# Nanobody substitutions against a bacterial HTH arsR-type domain-containing protein

Target, HTH arsR-type domain-containing protein: MRPLIHPAIDDVRPEAILHALSDPARAAIFARIMRAGCVEACSALAAVGDRVIPKSSLSNHFKILREAGLIRSERAGVEVRNHSRWDEIEARFPGLLPGIINAYAATPAGNADGIAALDDD

Starting nanobody, numbered sequentially: QVQLVESVGGLVQPGDSLRLSCAASGPIPPDASMAWFRQVPGKEREFVSHILSGDFTGYADSVEGRFTISRDSAKRTVYLQMNTLAPEDTAAYYCAARSPGGPSSVEPEHYDSWGQGTLVTVSS

Predicted starting complex, target first:
């Protein structure tokens, strides 16, 4: 069982955030975690927008998001719970995350990956 | 001291709409993260919705598509528009806010300022 690695907020780098969110599916996963949190086995994350993400791929997406400083993962018994670090990142880099998420929401590709349509009706 | 004051709730019929407001005062940024929780007697407080800096919004699965959170940063007020209410939505609704720079979370223990709560009853 590997330790869950989280950078201190002062060590979070904007290029790591940009890299982690350059994958539209991973950006959609992050946006979903922002909405309601998620345990590792959350089946709602497996179906983000118009696509179904295999559970085996979710672990790698979480790892990339975690190591970039975008989420904090905590073990709770046999579950892993994922929480967004949005407010920490926003305090350090004002406007960065809203800019990225809004840009995805404004494109057809973002809609296909569910960023704008993560049930914000 | 941060103070949160919810609007008066109400008694409504199934299918009705109701809008709650929460006015914040004290040392809190106008774009601070704020949330709504609800509690049925005998159960834990349940996350309903939050609005984060940059006005990013999130919802519990049970209310998604029916409830909308919004904010007027100039008035330091958040709103919860509740549409298509059902008896299952009957609860005390609480406004909450959290200190800047803390972890973003849907867990009640991550919020350090709370309103007194307002009762919403949807007749069965």
């Amino acid at each position: 069982m590997r330790p869950l690695i989280h950078p201190a907020i002062d060590d979070v780098r904007p290029e790591a955030i940009l890299h982690a969110l350059s994958d539209p599916a991973r950006a959609a996963i992050f946006a979903r975690i922002m909405r309601a949190g998620c345990v590792e086995a959350c089946s709602a994350l497996a179906a983000v927008g118009d696509r179904v993400i295999p559970k085996s791929s979710l672990s790698n997406h979480f790892k990339i998001l975690r190591e970039a400083g975008l989420i904090r993962s905590e073990r709770a018994g046999v579950e892993v719970r994922n929480h967004s670090r949005w407010d920490e990142i926003e305090a350090r880099f004002p406007g960065l995350l809203p800019g990225i998420i809004n840009a995805y929401a404004a494109t057809p590709a973002g809609n296909a990956d569910g960023i704008a349509a993560l049930d914000d009706d | 001291q941060v103070q949160l004051v919810e609007s008066v709730g109400g008694l409504v019929q199934p299918g009705d709409s109701l809008r709650l407001s929460c006015a914040a005062s004290g040392p809190i940024p106008p774009d601070a993260s704020m949330a709504w929780f609800r509690q049925v007697p005998g159960k834990e407080r349940e996350f309903v919705s939050h609005i984060l800096s940059g006005d990013f919004t999130g919802y519990a699965d049970s209310v998604e598509g029916r409830f909308t959170i919004s904010r007027d940063s100039a008035k330091r007020t958040v709103y919860l528009q509740m549409n298509t209410l059902a008896p299952e939505d009957t609860a005390a609704y609480y406004c909450a806010a959290r200190s800047p720079g803390g972890p973003s979370s849907v867990e009640p223990e991550h919020y350090d300022s709370w309103g007194q709560g307002t009762l919403v009853t949807v007749s069965s």

All structures and binding outcomes here were computed, and none was measured.

## 1. S33->A, S104->T, V106->L

Binder S33 in CDR1 hydrogen-bonded to target D87. In CDR3, S104 shared a backbone hydrogen bond with target S84, and V106 rested on target A36. The mutant was predicted to bind worse than the start, which remained the working design. It had no reliable pose, though losing the S33 hydroxyl may have contributed.

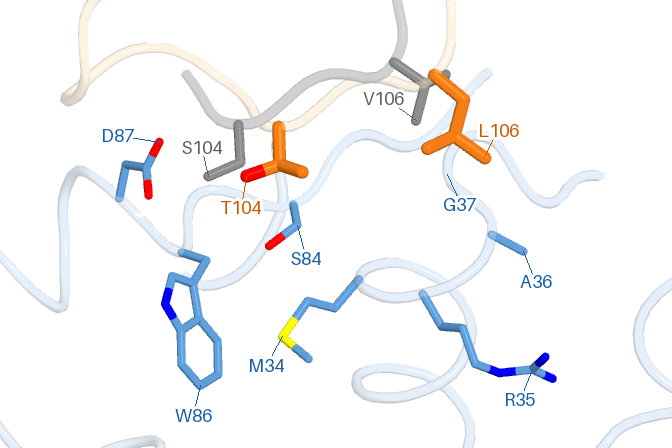
S104->T and V106->L near target A36 and S84, with old side chains gray, new ones orange and target residues blue. These views use one predicted model apiece and draw its polar contacts as dashes; only those that persist from model to model count as bonds in the text.

## 2. L52->I, R98->G, S105->V

Binder L52 in CDR2 lay against target M34 and W86. In CDR3, R98 formed a salt bridge with target D87, and S105 grazed target H83. Modelled binding diminished sharply. The new contacts were uncertain, but glycine cannot supply arginine's charge, a plausible cost.

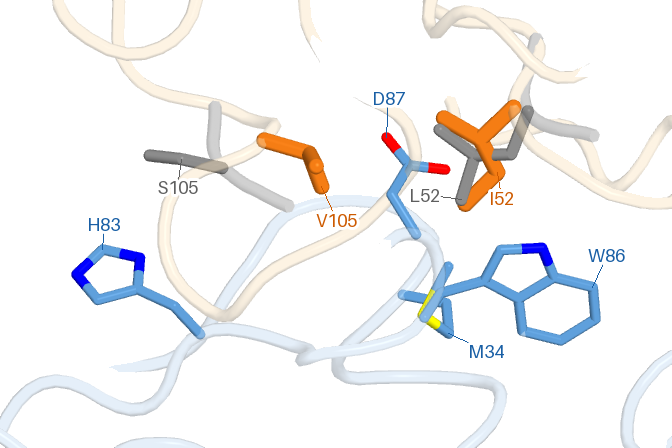
L52->I and S105->V overlaid on the earlier pose, near target M34, H83 and W86.

## 3. S53->E, Y59->W, R98->W

In CDR2, S53 hydrogen-bonded to target W86 and Y59 brushed target R35, while R98 paired with target D87. The predicted outcome was a large loss of affinity. No dependable pose emerged. Removing a positive charge and adding a negative one probably suited this acidic patch poorly.

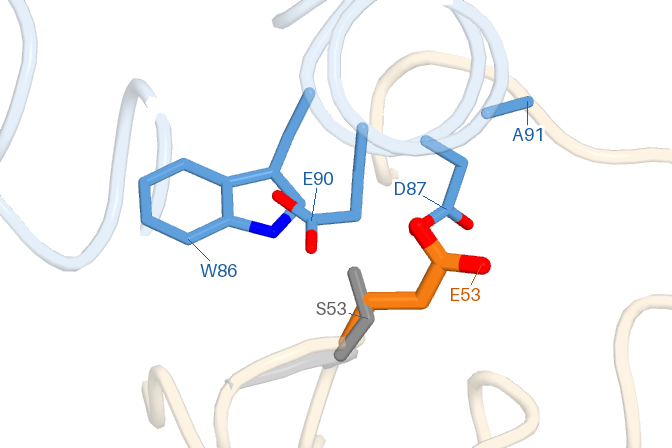
S53->E overlaid on the earlier pose, near target W86, D87 and E90.

## 4. F56->L, P103->S

F56 in CDR2 nestled among target A31, M34, R35 and W86, and P103 in CDR3 skimmed target S84 and E88. Against the working design, the mutant lost on predicted affinity. Its placement was uncertain, but leucine may have filled the largely hydrophobic site less well than phenylalanine.

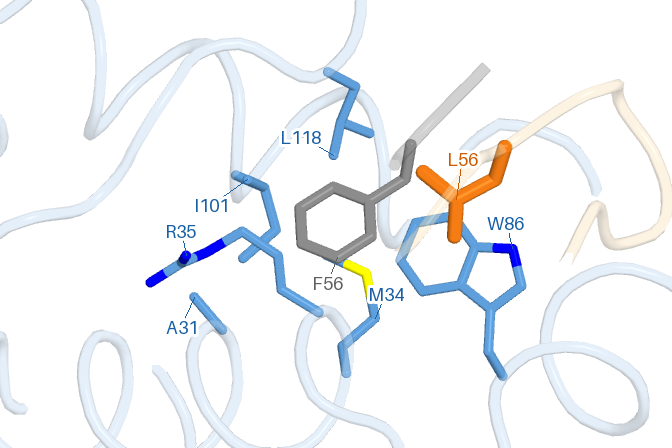
F56->L near target A31, M34, R35 and W86.

## 5. S33->R, H50->M, G58->Y

Binder S33 hydrogen-bonded to target D87. In CDR2, H50 bonded to the backbone of target M34, and G58 lightly touched target R35. With these substitutions, the binder was expected to hold far more loosely. It could not be placed reliably. Methionine lacks histidine's hydrogen-bond donor, and the two enlarged side chains may have crowded the interface.

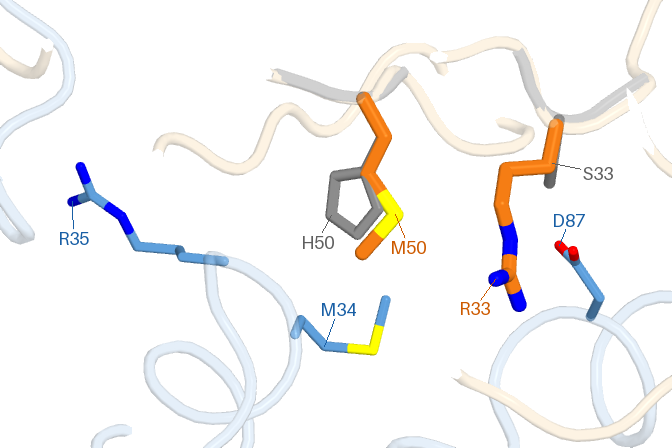
S33->R and H50->M overlaid on the earlier pose, near target M34, R35 and D87.

## 6. S104->P, V106->Y

Binder S104 bonded backbone to backbone with target S84, and V106 touched target A36. According to the prediction, the mutant bound far worse than the working design. Its contacts were unresolved. Proline removes a backbone NH and restricts the loop, while tyrosine may have been too bulky.

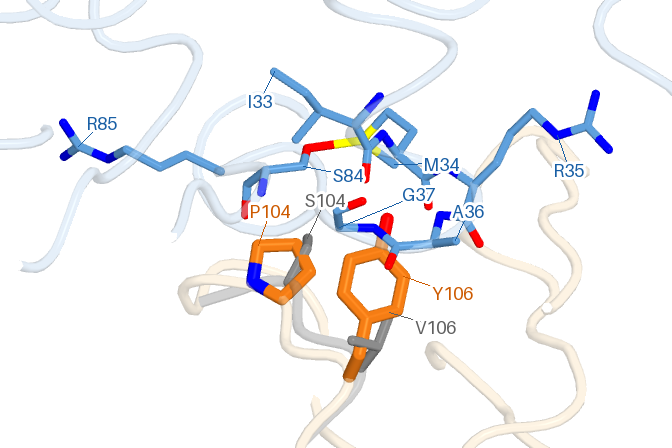
S104->P and V106->Y overlaid on the earlier pose, near target A36 and S84.

## 7. G102->S, S104->P

G102 in CDR3 grazed target D87 and E88, close to the bond between binder S104 and target S84. Computed binding diminished. No trustworthy pose was found, but a second loss involving P104 suggested that proline fitted this loop poorly.

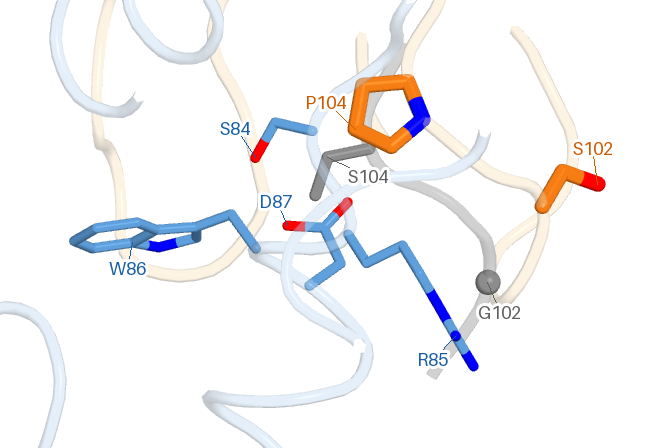
G102->S and S104->P near target S84, R85, W86 and D87.

## 8. S33->F, F56->L, S104->F

Binder S33 and S104 hydrogen-bonded to target D87 and S84 respectively, and F56 covered the patch around target M34 and W86. The prediction was a large drop in affinity. The binding geometry was unclear, though aromatic rings probably fitted badly where small polar serines had been.

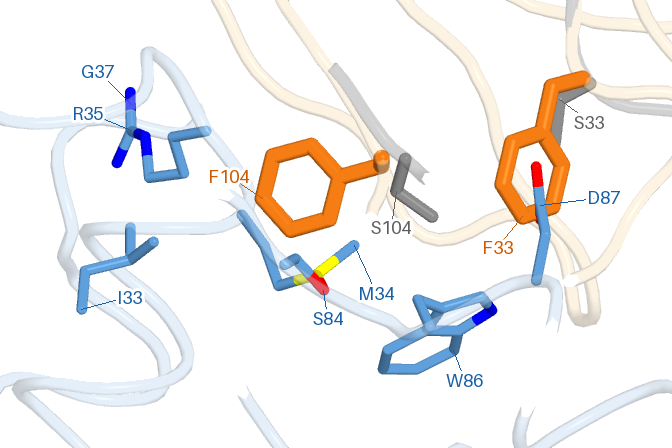
S33->F and S104->F overlaid on the earlier pose, near target M34, S84 and D87.

## 9. R98->Y, G101->E

Binder R98 formed its salt bridge with target D87, and nearby G101 brushed target D87 and E88. The mutant lost heavily on predicted affinity to the working design, still the starting sequence. It had no reliable pose. Losing the bridge while placing glutamate beside two target acids probably caused repulsion.

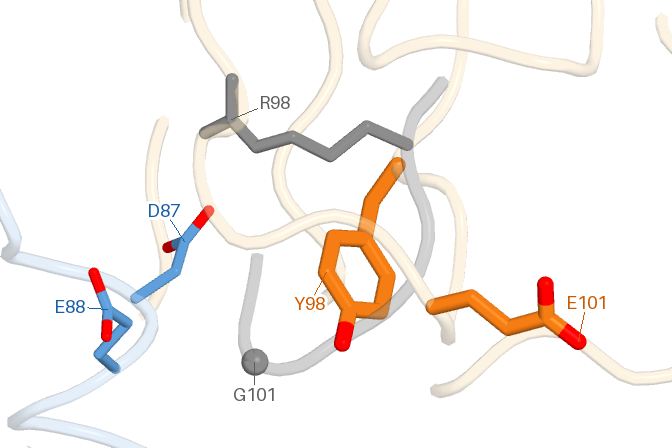
R98->Y and G101->E overlaid on the earlier pose, near target D87 and E88.

## 10. P103->E

Binder P103 made only marginal contact with target S84 and E88. With glutamate there, the binder was predicted to bind more tightly, and this became the working design. E103 lay against target R72 and formed a salt bridge with it. That pairing apparently outweighed the nearby like charge of target E88, although releasing proline's constraint may also have helped.

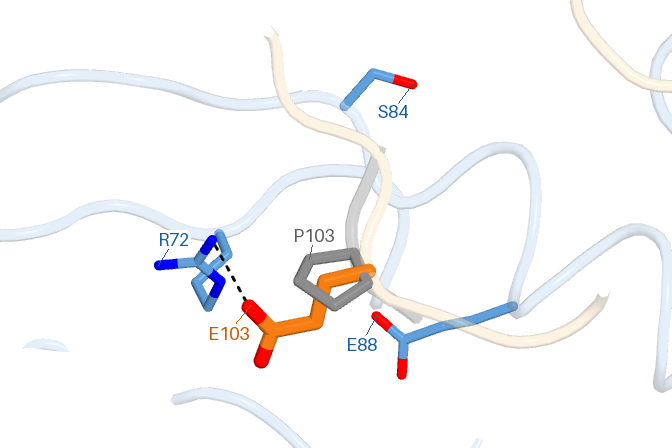
P103->E near target R72, S84 and E88.

## 11. F56->V, R98->K

Binder F56 now contacted target M34, W86, P98 and I101, while R98 still paired with target D87. The mutant was predicted to bind far worse than the working design. Its contacts could not be established. Valine was probably too small to span the hydrophobic patch, and lysine may have replaced arginine imperfectly.

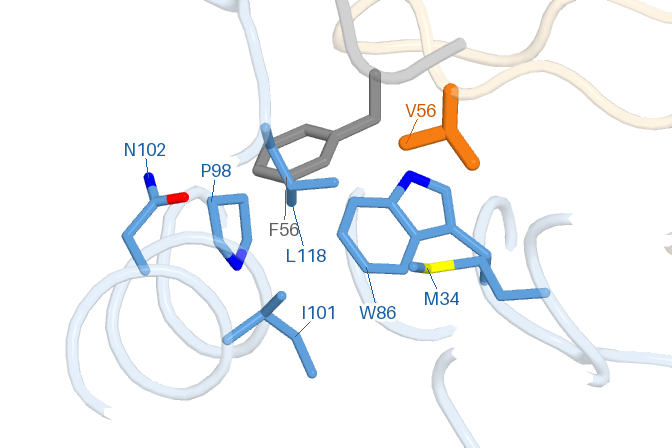
F56->V near target M34, W86, P98 and I101.

## 12. L52->F, Y59->Q

Binder L52 rested on target M34 and W86, and Y59 now shared a backbone hydrogen bond with target R35. Modelled binding was roughly preserved, and the substitutions were not carried forward.

F52 kept the same hydrophobic partners, and Q59 kept the backbone bond, which needs no particular side chain. Binder F47 gained contact with target A36, and binder H50 and S53 gained hydrogen bonds to target R35 and D87 respectively. However, binder F56 lost target M34, so the changes may have cancelled.

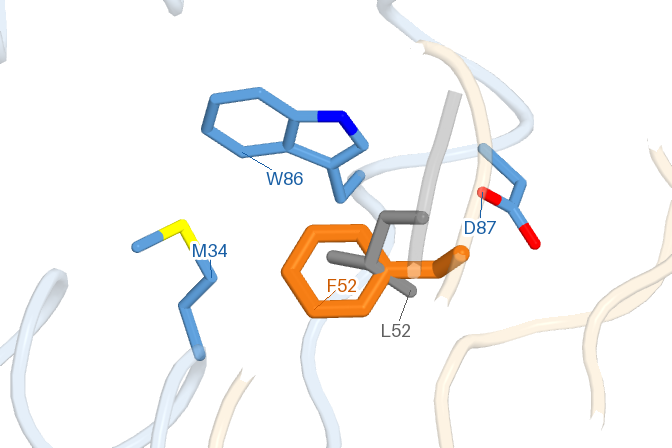
L52->F near target M34, W86 and D87.

## 13. I28->L, G102->S, E109->K

Neither I28 in CDR1 nor E109 in CDR3 touched the target consistently, and binder G102 only skimmed target D87 and E88. The predicted outcome was a gain of affinity, and all three substitutions entered the working design. L28 and K109 made no lasting contact and S102 remained marginal, so the contacts did not explain the gain.

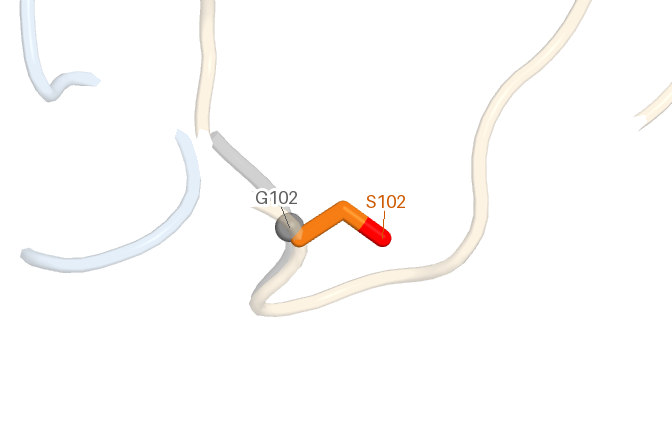
G102->S, with no target residue close enough to be drawn.

## 14. R98->K

Binder R98 still held its salt bridge to target D87. The mutant lost to the working design on predicted affinity and was set aside. K98 kept the bridge, binder F56 gained contact with target L118, and binder E103 came near the like charge of target E88. Positive charge alone seemed insufficient, perhaps because arginine's broad guanidinium group positioned the loop better.

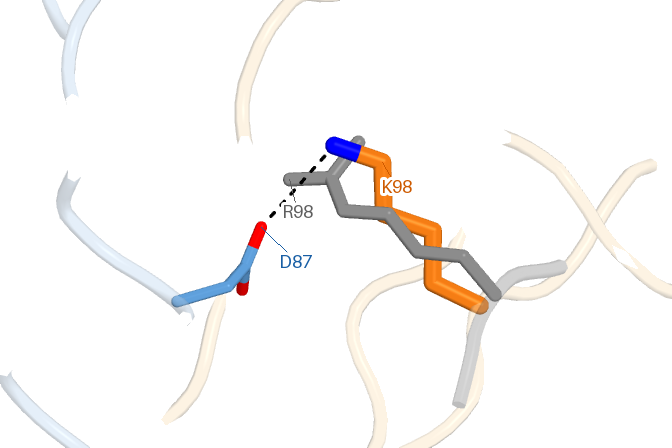
R98->K near target D87.

## 15. S102->D, S104->T

Binder S102 grazed target D87 and E88. Binder S104 now lay against target R85 and hydrogen-bonded to the backbone of target W86 and D87. After these substitutions, binding was expected to be far looser. No dependable pose emerged. The target's acids may have repelled aspartate, and threonine's extra methyl may have crowded the target backbone.

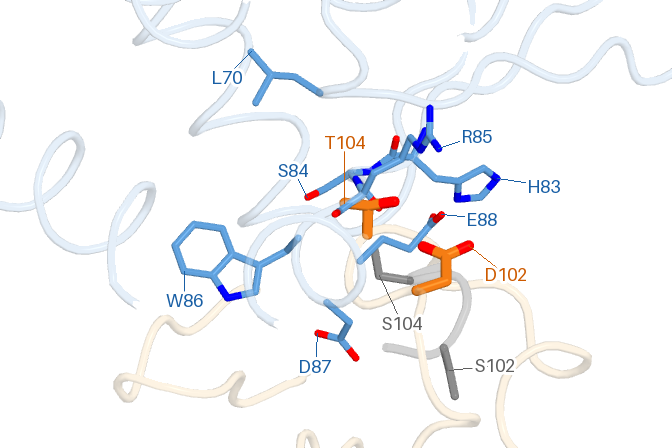
S102->D and S104->T overlaid on the earlier pose, near target R85, W86, D87 and E88.

## 16. S105->G, Y111->F

In CDR3, S105 rested against target H83, while Y111 had no consistent target contact. According to the prediction, the mutant bound better, and it became the working design.

G105 only brushed target R72, H83 and S84, and F111 still lacked a steady partner. Elsewhere, binder R98 packed against target D87, binder E107 hydrogen-bonded to target H83, and binder K109 formed a salt bridge with target E74. Glycine may have let the loop settle more favorably, but neither substitution was tested alone.

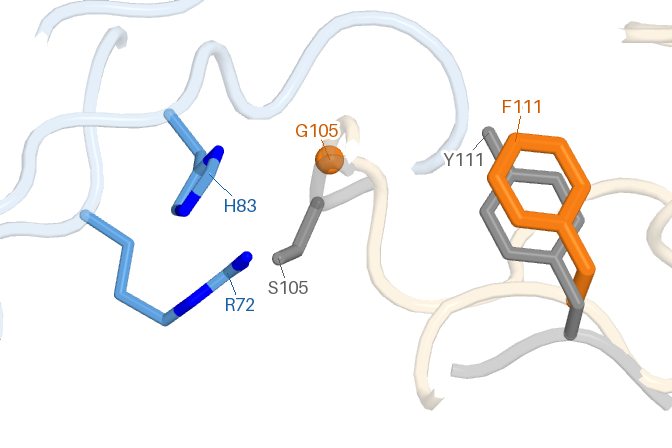
S105->G and Y111->F, with target R72 and H83.

## 17. S53->M, H110->Q

Binder S53 hydrogen-bonded to target W86, and H110 in CDR3 hydrogen-bonded to target R72 while resting on target H83. Computed binding diminished, and the mutant was not kept. M53 bonded to target W86 through its backbone and reached target E90, while Q110 merely grazed target H83. Losing the serine hydroxyl, the histidine contacts or both probably accounted for the decline.

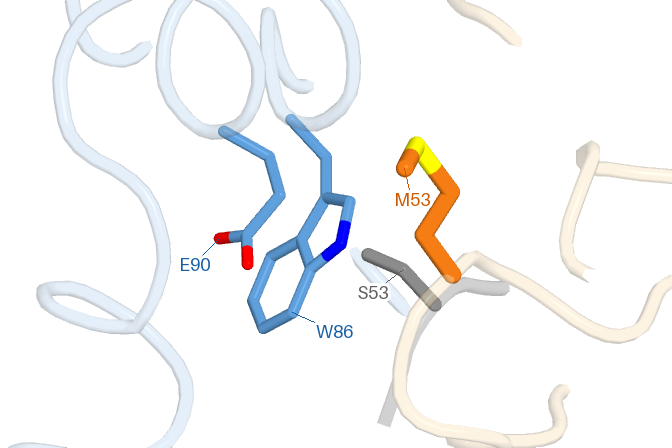
S53->M near target W86 and E90.

## What the predictions favored

The best design was mutant 16, carrying I28->L, G102->S, P103->E, S105->G, E109->K and Y111->F. It was predicted to bind far better than the start, with a confidently modelled interface.

Final nanobody: QVQLVESVGGLVQPGDSLRLSCAASGPLPPDASMAWFRQVPGKEREFVSHILSGDFTGYADSVEGRFTISRDSAKRTVYLQMNTLAPEDTAAYYCAARSPGSESGVEPKHFDSWGQGTLVTVSS

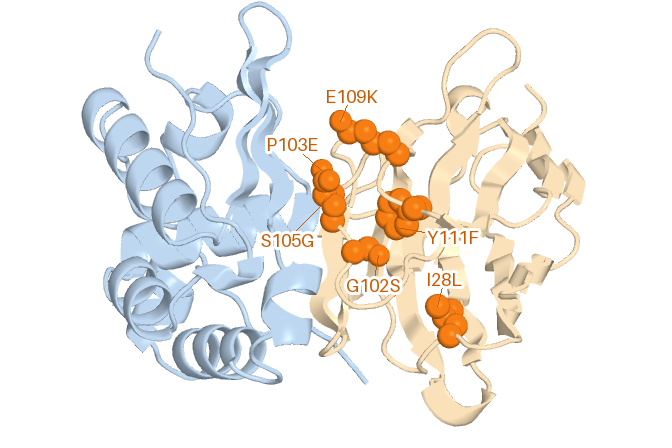
The final complex, with the target pale blue, the binder pale orange and side chains that differ from the start as orange spheres.

On the hydrophobic patch around target M34 and W86, the predictions favored large nonpolar binder residues: leucine or phenylalanine at 52, and phenylalanine at 56. Binder H50, S53 and the backbone at 59 added hydrogen bonds around that patch.

At target D87, they favored arginine at binder 98 and small, hydrogen-bonding serines at 33 and 104. Along the target's strands, they favored complementary charges, with binder E103, E107 and K109 facing target R72, R81 and E74 respectively. Binder V106 and H110 secured target H83, with a flexible glycine at 105.

The predictions argued against replacing binder R98, even with lysine. They also disfavored shrinking F56, replacing S33 or S104, and putting acids at 101 or 102 beside target D87 and E88, although those changes were only tested alongside others.